A serine at the start of a helix, in the motif where carrier domains typically receive their phosphopantetheine arm, marks the site on our target, a carrier domain-containing protein. The binder is a nanobody, numbered sequentially rather than by an antibody scheme. Every structure and outcome here is computed, with nothing measured in a lab.

Target sequence: MSLTHGKLIGYLRESLNIAHADSESELFSSGLLDSVSMVNLLAFVEQTTGLAIRAEDVTLENFDTPSRIIRFAEASA

Starting nanobody: QVQLQESGGGLVQAGGSLRLSCAASGTLGIIISMGWYRQAPGKEREFVAAIVMEEIPRYADSVKGRFTISRDNAKNTVYLQMNSLKPEDTAVYYCAVEEVDLGTLELDVYWGQGTQVTVSS

Co-folded model of the target and the binder:
Amino acid sequence: MSLTHGKLIGYLRESLNIAHADSESELFSSGLLDSVSMVNLLAFVEQTTGLAIRAEDVTLENFDTPSRIIRFAEASA
Amino acid sequence: QVQLQESGGGLVQAGGSLRLSCAASGTLGIIISMGWYRQAPGKEREFVAAIVMEEIPRYADSVKGRFTISRDNAKNTVYLQMNSLKPEDTAVYYCAVEEVDLGTLELDVYWGQGTQVTVSS
């Protein structure tokens, strides 16, 4: 498991063009991500962590900020 | 496969109200959004409203304050309450569901058959 704040925020800024993303940026609830970007983020998390994300895991509690995503990945390891 | 059942359209006078519904059934992956688009004759299909990630309402500027989107999670059903209707709201309204297949992480969009809303002056 190697998902870090730096990797995740770097991905958001560089690949998804969210220029000012930080660990508490609301990704889904703010409207920053379009549907394609949401899919790309899920794929990035799976690819980086090796986790098989389940539909029930994809909630705002688990995914709406970088901090929540990292907490989800750590708890699921 | 996702199946959509739409209902609620019709003819109404300006200033009136209608409520559209769209029930989703079948095998569902990750639901990114459920909502509505509309297409008036001779125009391109345009976004109206959606619930994103089961919780977050989004609206087109042209309908803010007049339309309210809501979801009944137990029934996988989304509703569009349309108040203060104007002749400009006349269109075919299409339910749309955006879903991610967990096996492939591919985005799929499912469209309803469309329901006519006609607002007379």
């Amino acid at each position: 498991m190697s998902l870090t704040h730096g990797k995740l925020i770097g991905y958001l800024r560089e690949s998804l063009n969210i220029a000012h993303a930080d660990s508490e940026s609301e990704l889904f609830s703010s409207g920053l991500l379009d549907s394609v970007s949401m899919v790309n983020l899920l794929a990035f998390v799976e690819q980086t962590t090796g986790l098989a994300i389940r539909a029930e895991d994809v909630t705002l509690e688990n995914f709406d900020t970088p901090s929540r995503i990292i907490r989800f990945a750590e708890a699921s390891a | 496969q996702v199946q959509l059942q739409e209902s609620g359209g019709g003819l109404v006078q300006a200033g009136g109200s209608l409520r559209l519904s769209c029930a989703a059934s079948g095998t569902l992956g990750i639901i990114i959004s459920m909502g509505w688009y509309r297409q008036a004759p001779g125009k391109e299909r345009e976004f109206v409203a959606a619930i994103v990630m089961e919780e977050i309402p989004r609206y087109a500027d042209s309908v803010k304050g007049r339309f309210t989107i809501s979801r009944d999670n137990a029934k996988n059903t989304v509703y569009l309450q349309m108040n203060s209707l104007k002749p400009e709201d006349t269109a075919v309204y299409y339910c749309a569901v955006e879903e991610v297949d967990l096996g492939t992480l591919e985005l799929d969009v499912y469209w309803g058959q469309g329901t006519q809303v006609t607002v007379s002056s």

Each variant is made from the best design so far, called the reference, and compared with it.

## Variant 1

Problem: Does E98→L make the predicted binder–target association less stable?

Solution: Yes, less stable, so the reference stays. Binder E98, in CDR3, hydrogen-bonds to that serine, target S35. Leucine cannot accept a hydrogen bond, which may be why the model no longer places the binder with confidence.

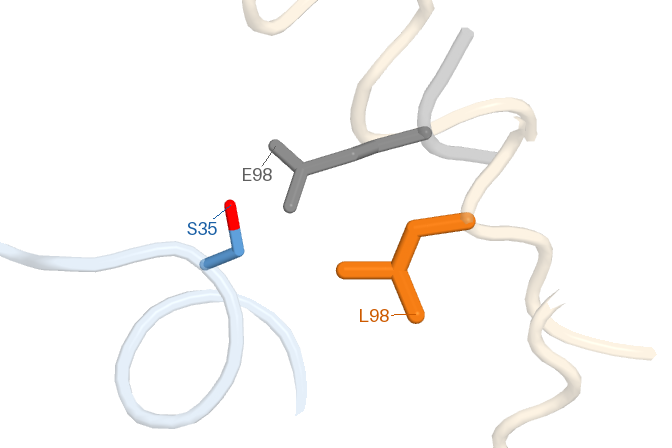
E98→L beside target S35, with the old side chain gray, the new one orange and target residues blue. Dashes in these pictures mark polar contacts in a single prediction; only those that persist from model to model count as bonds in the text.

## Variant 2

Problem: Is the I32→Q + M53→Y variant expected to bind the target worse?

Solution: Yes, worse, and it is dropped. Binder I32 in CDR1 rests on target M38, while M53 in CDR2 lies against target F28, V58, T59 and L60. No reliable pose emerges afterward. Both mutations bring polar groups to largely greasy surfaces, so either could be responsible.

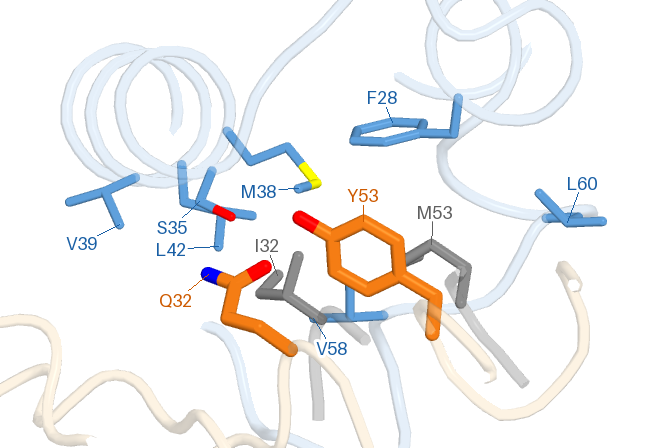
I32→Q + M53→Y near target F28, M38, V58 and L60.

## Variant 3

Problem: Is M53→W + L105→R predicted to strengthen or weaken binding?

Solution: Neither; predicted binding stays about the same, and the reference stands. Binder W53 keeps target F28, V58 and L60, trading T59 for M38. In CDR3, R105 retains leucine's contact with target A43 and reaches V39, which binder L107 lets go. Arginine's long carbon stem may stand in for leucine.

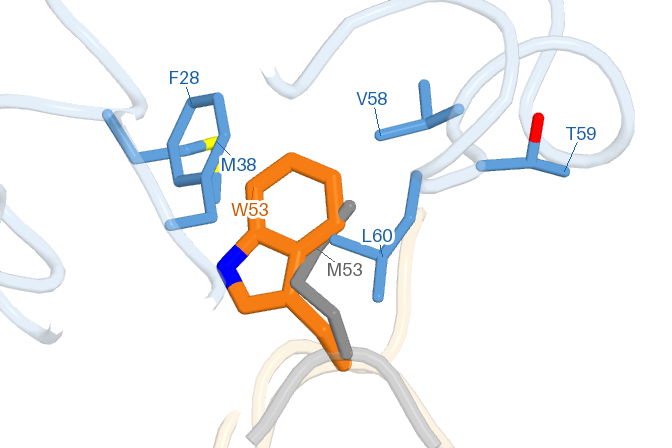
M53→W among target F28, M38, V58, T59 and L60.

## Variant 4

Problem: Which direction does the computed affinity move with E98→H + V100→Y?

Solution: Downward, so neither mutation is kept. In CDR3, E98 bonds to target S35 and V100 only grazes V39. The variant's placement is uncertain. Histidine may be a poor substitute for the carboxylate, or tyrosine may crowd the target helix.

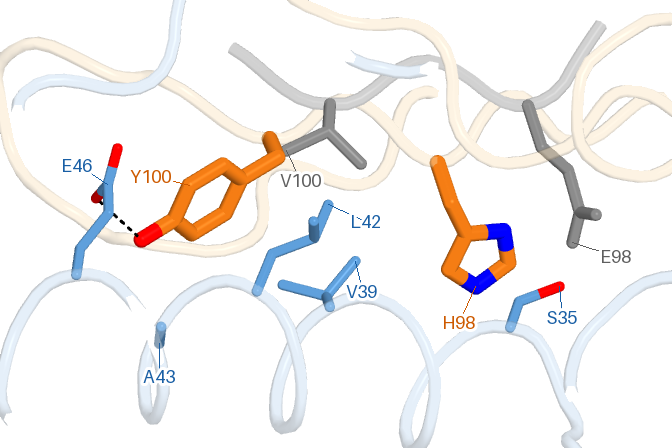
E98→H + V100→Y near target S35, V39, L42 and A43.

## Variant 5

Problem: Is I30→V + M53→F bad news for predicted binding?

Solution: No, neither good nor bad, and the reference is unchanged. The smaller V30 in CDR1 still meets target A55 and V58. Binder F53, like tryptophan before it, exchanges target T59 for M38. Both positions remain hydrophobic, which probably suits these surfaces.

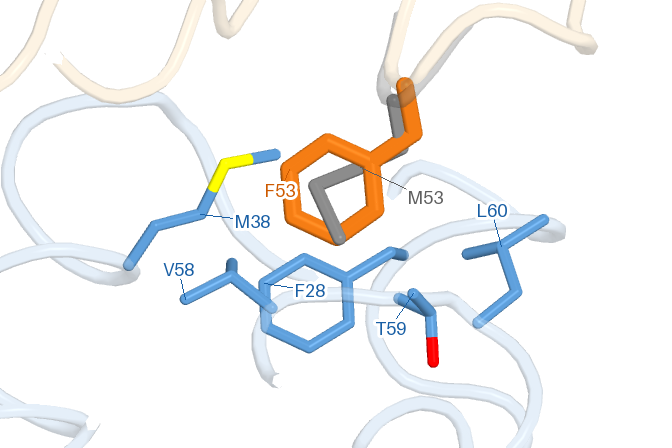
M53→F against target F28, M38, V58, T59 and L60.

## Variant 6

Problem: Does M53→F + P57→K destabilize the modelled association?

Solution: No, stability is about the same, and we keep the reference. Binder F53 again sits against target F28, M38, V58 and L60. Neither proline nor lysine at CDR2 position 57 engages the target consistently. Binder L107 loses target V39 without evident cost.

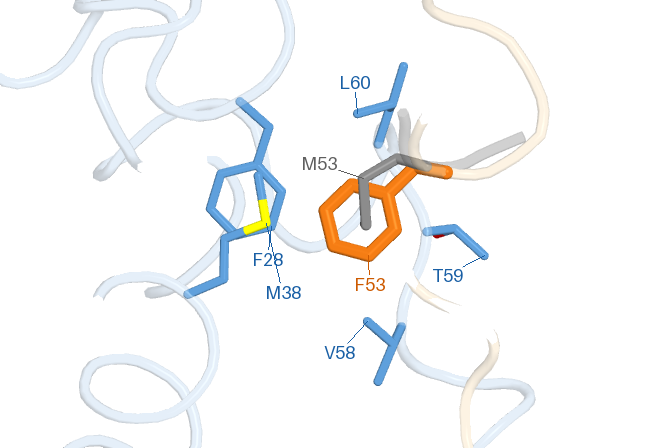
M53→F with target F28, M38, V58, T59 and L60 around it.

## Variant 7

Problem: Is the I32→L + S33→N variant expected to bind worse?

Solution: No, better, and it becomes the reference. In CDR1, L32 keeps the contact with target M38, and N33 brushes S35 and M38, where serine had no lasting partner. In CDR2, V52 gains target F28 and S29, R58 gains target S30, and I56 releases S29. The binder may be settling differently, but we cannot credit either mutation alone.

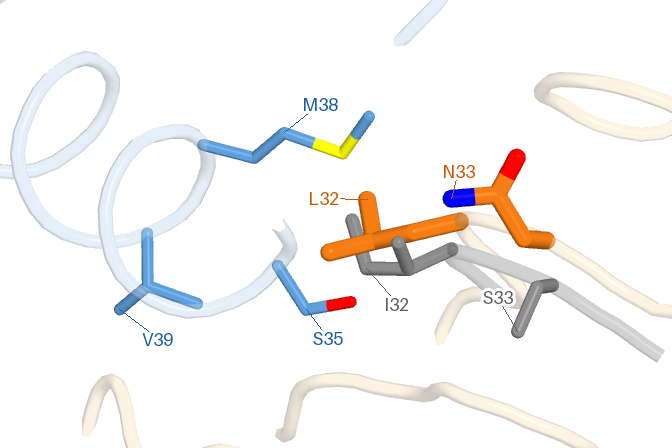
I32→L + S33→N beside target S35, M38 and V39.

## Variant 8

Problem: Is L28→F predicted to strengthen or weaken binding?

Solution: It is predicted to strengthen it, so the reference takes on this mutation too. Neither side chain at this CDR1 position touches the target steadily, leaving the gain unexplained by contacts. The ring might support the loop's shape.

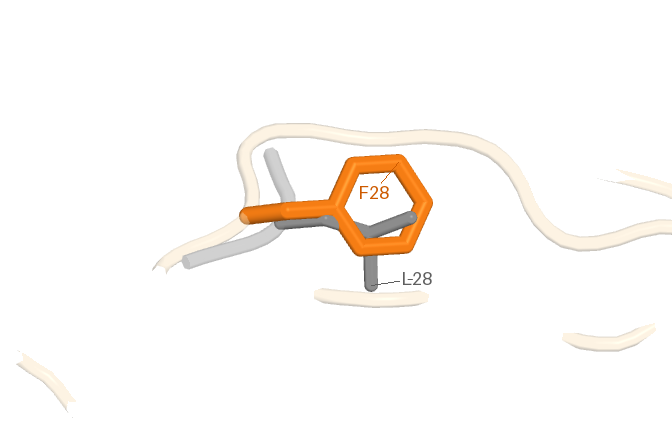
L28→F, with no target residue close enough to be drawn.

## Variant 9

Problem: Which way does the predicted affinity move with L102→V + L105→N?

Solution: Sharply downward, and the pair is discarded. In the reference, CDR3's L102 lies against target R54, A55 and V58, and L105 against A43. V102 only skims target I53 and A55, and N105 only skims V39, A43 and E46. Binder V52, R58 and E98 also lose packing on target S29, S30 and S35, respectively. Shortening one leucine and making the other polar plausibly loosens the whole fit.

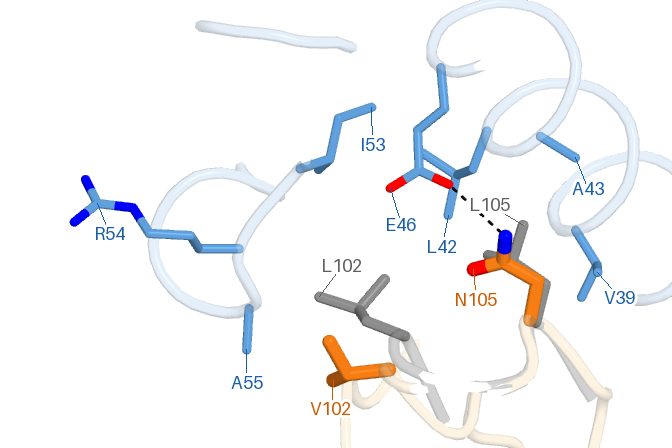
L102→V + L105→N near target V39, A43, E46, I53, R54 and A55.

## Variant 10

Problem: Is L32→F + E98→I bad news for computed binding?

Solution: Yes, very bad news, and the reference holds. Binder L32 rests on target M38, and E98 both bonds to and packs against S35. The model finds no convincing arrangement for the variant. Isoleucine forfeits the hydrogen bond and phenylalanine may be too bulky, though we cannot separate the effects.

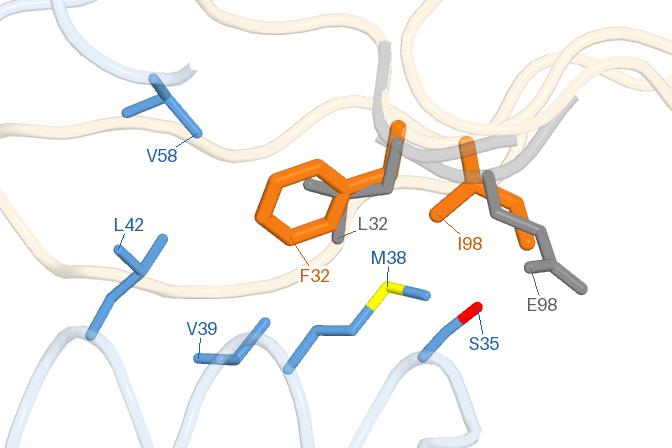
L32→F + E98→I near target S35, M38 and V39.

## Variant 11

Problem: Does V109→T make the predicted association less stable?

Solution: Yes, far less stable, so valine stays. Neither residue at this CDR3 position makes regular contact with the target, yet binder V52, R58 and E98 lose their packing on target S29, S30 and S35. The cause is unclear; perhaps a hydroxyl in place of a methyl disturbs the loop's support.

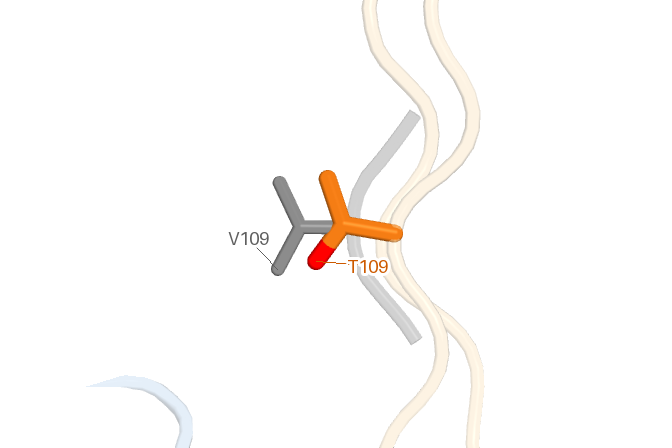
V109→T, with no target residue near enough to show.

## Variant 12

Problem: Is the E98→T + L102→S variant predicted to bind worse?

Solution: Yes, much worse, and it is set aside. Binder E98 holds target S35 and L102 covers R54, A55 and V58, but the variant has no dependable pose. Threonine may be too short to reach S35, and serine offers little of leucine's hydrophobic surface.

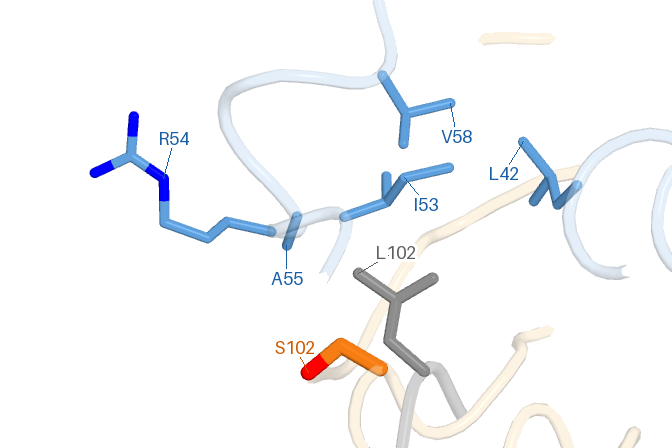
L102→S near target I53, R54, A55 and V58.

## Variant 13

Problem: Should we expect L32→V to strengthen or weaken binding?

Solution: It is predicted to weaken it greatly, so leucine remains. With this mutation alone, a binder that rested L32 on target M38 can no longer be placed confidently. Since isoleucine also makes that contact, valine is probably too short, rather than wrongly branched.

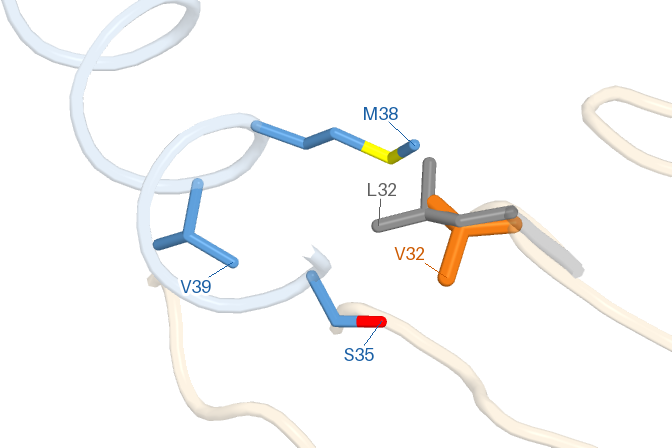
L32→V beside target S35, M38 and V39.

## Variant 14

Problem: Which direction does the modelled affinity take with M53→Y + R58→L?

Solution: Steeply downward, leaving the reference in place. In CDR2, M53 meets target F28, V58, T59 and L60, and R58 lies along target S30 and G31. The variant's pose is unresolved. Because phenylalanine and tryptophan fit at 53, tyrosine's hydroxyl is a likelier problem than its size. However, tyrosine is never tested alone, and losing arginine could also explain the fall.

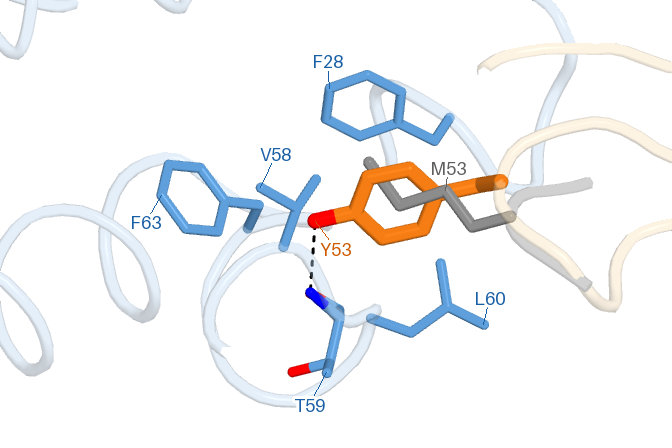
M53→Y among target F28, V58, T59, L60 and F63.

## Variant 15

Problem: Is E98→F bad news for predicted binding?

Solution: Yes, very bad, and glutamate is retained. The ring cannot reproduce E98's hydrogen bond to target S35, and no trustworthy pose remains. Every variant replacing this glutamate fares worse, suggesting that S35 needs an acceptor with the right reach.

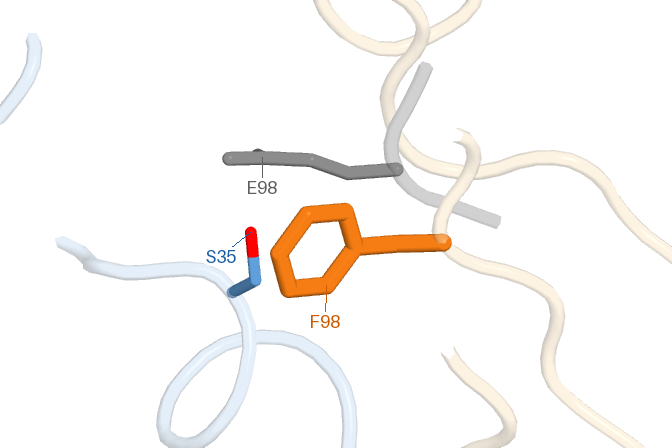
E98→F next to target S35.

## Variant 16

Problem: Does V52→F make the computed association less stable?

Solution: No, it becomes more stable, and the mutation is kept. In CDR2, V52 touches target F28 and S29, whereas F52 touches F28, D34 and S35. Binder M53 shifts from target F28 to M38, L32 adds S35, and R58 trades packing on S30 for a hydrogen bond to the backbone of target F28. Binder E55 loses a hydrogen bond to the backbone of target L60. The larger ring probably fills the space between target F28 and S35 well enough to outweigh the losses.

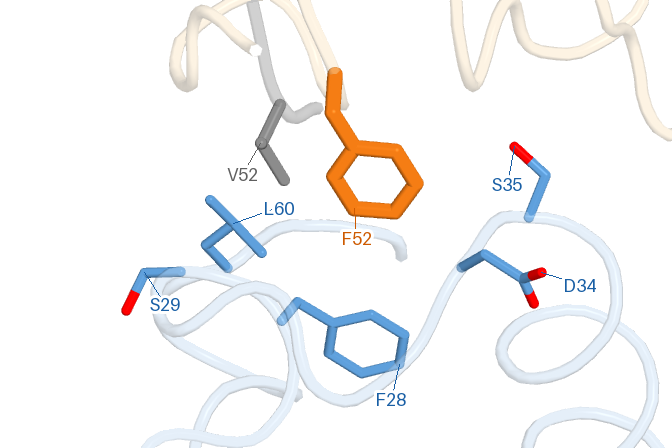
V52→F among target F28, S29, D34, S35 and L60.

## What the target wants

The best design is variant 16, which carries L28→F + I32→L + S33→N + V52→F. It is predicted to bind far better than the starting nanobody, with a confidently modelled interface.

Final sequence: QVQLQESGGGLVQAGGSLRLSCAASGTFGIILNMGWYRQAPGKEREFVAAIFMEEIPRYADSVKGRFTISRDNAKNTVYLQMNSLKPEDTAVYYCAVEEVDLGTLELDVYWGQGTQVTVSS

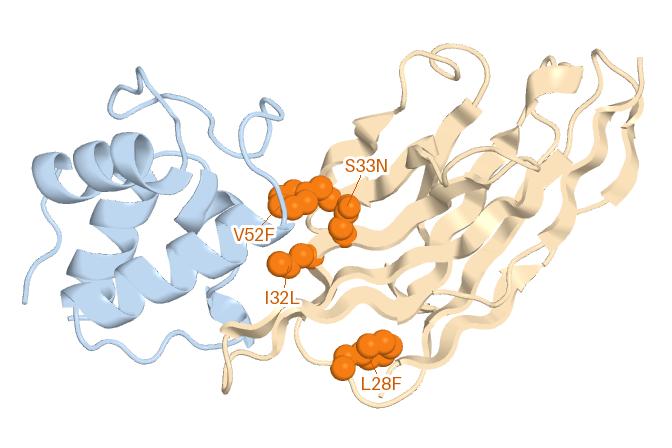
The final complex, with the target pale blue, the binder pale orange and side chains that differ from the start as orange spheres.

The predictions favor a glutamate at binder position 98, hydrogen-bonded to target S35, amid mostly hydrophobic packing. They favor leucine at 32 against target M38, with N33 beside it, and phenylalanine at 52 against target F28, D34 and S35. Binder R58 adds hydrogen bonds to the target backbone at F28 and L33.

Binder I30 and L102 cover target A55 and V58, while M53, E55 and I56 gather around L60. Binder V100, L105 and L107 line the helix bearing V39 and A43. There appears to be latitude for valine at 30, phenylalanine or tryptophan at 53, and arginine at 105. Away from the target, the predictions favor binder F28 and V109.

The clearest things to avoid are replacing E98, shortening L32 to valine, and putting threonine at 109. Glutamine or phenylalanine at 32, tyrosine at 53 or 100, leucine at 58, smaller residues at 102 and asparagine at 105 are also suspect, though each appears only alongside another mutation.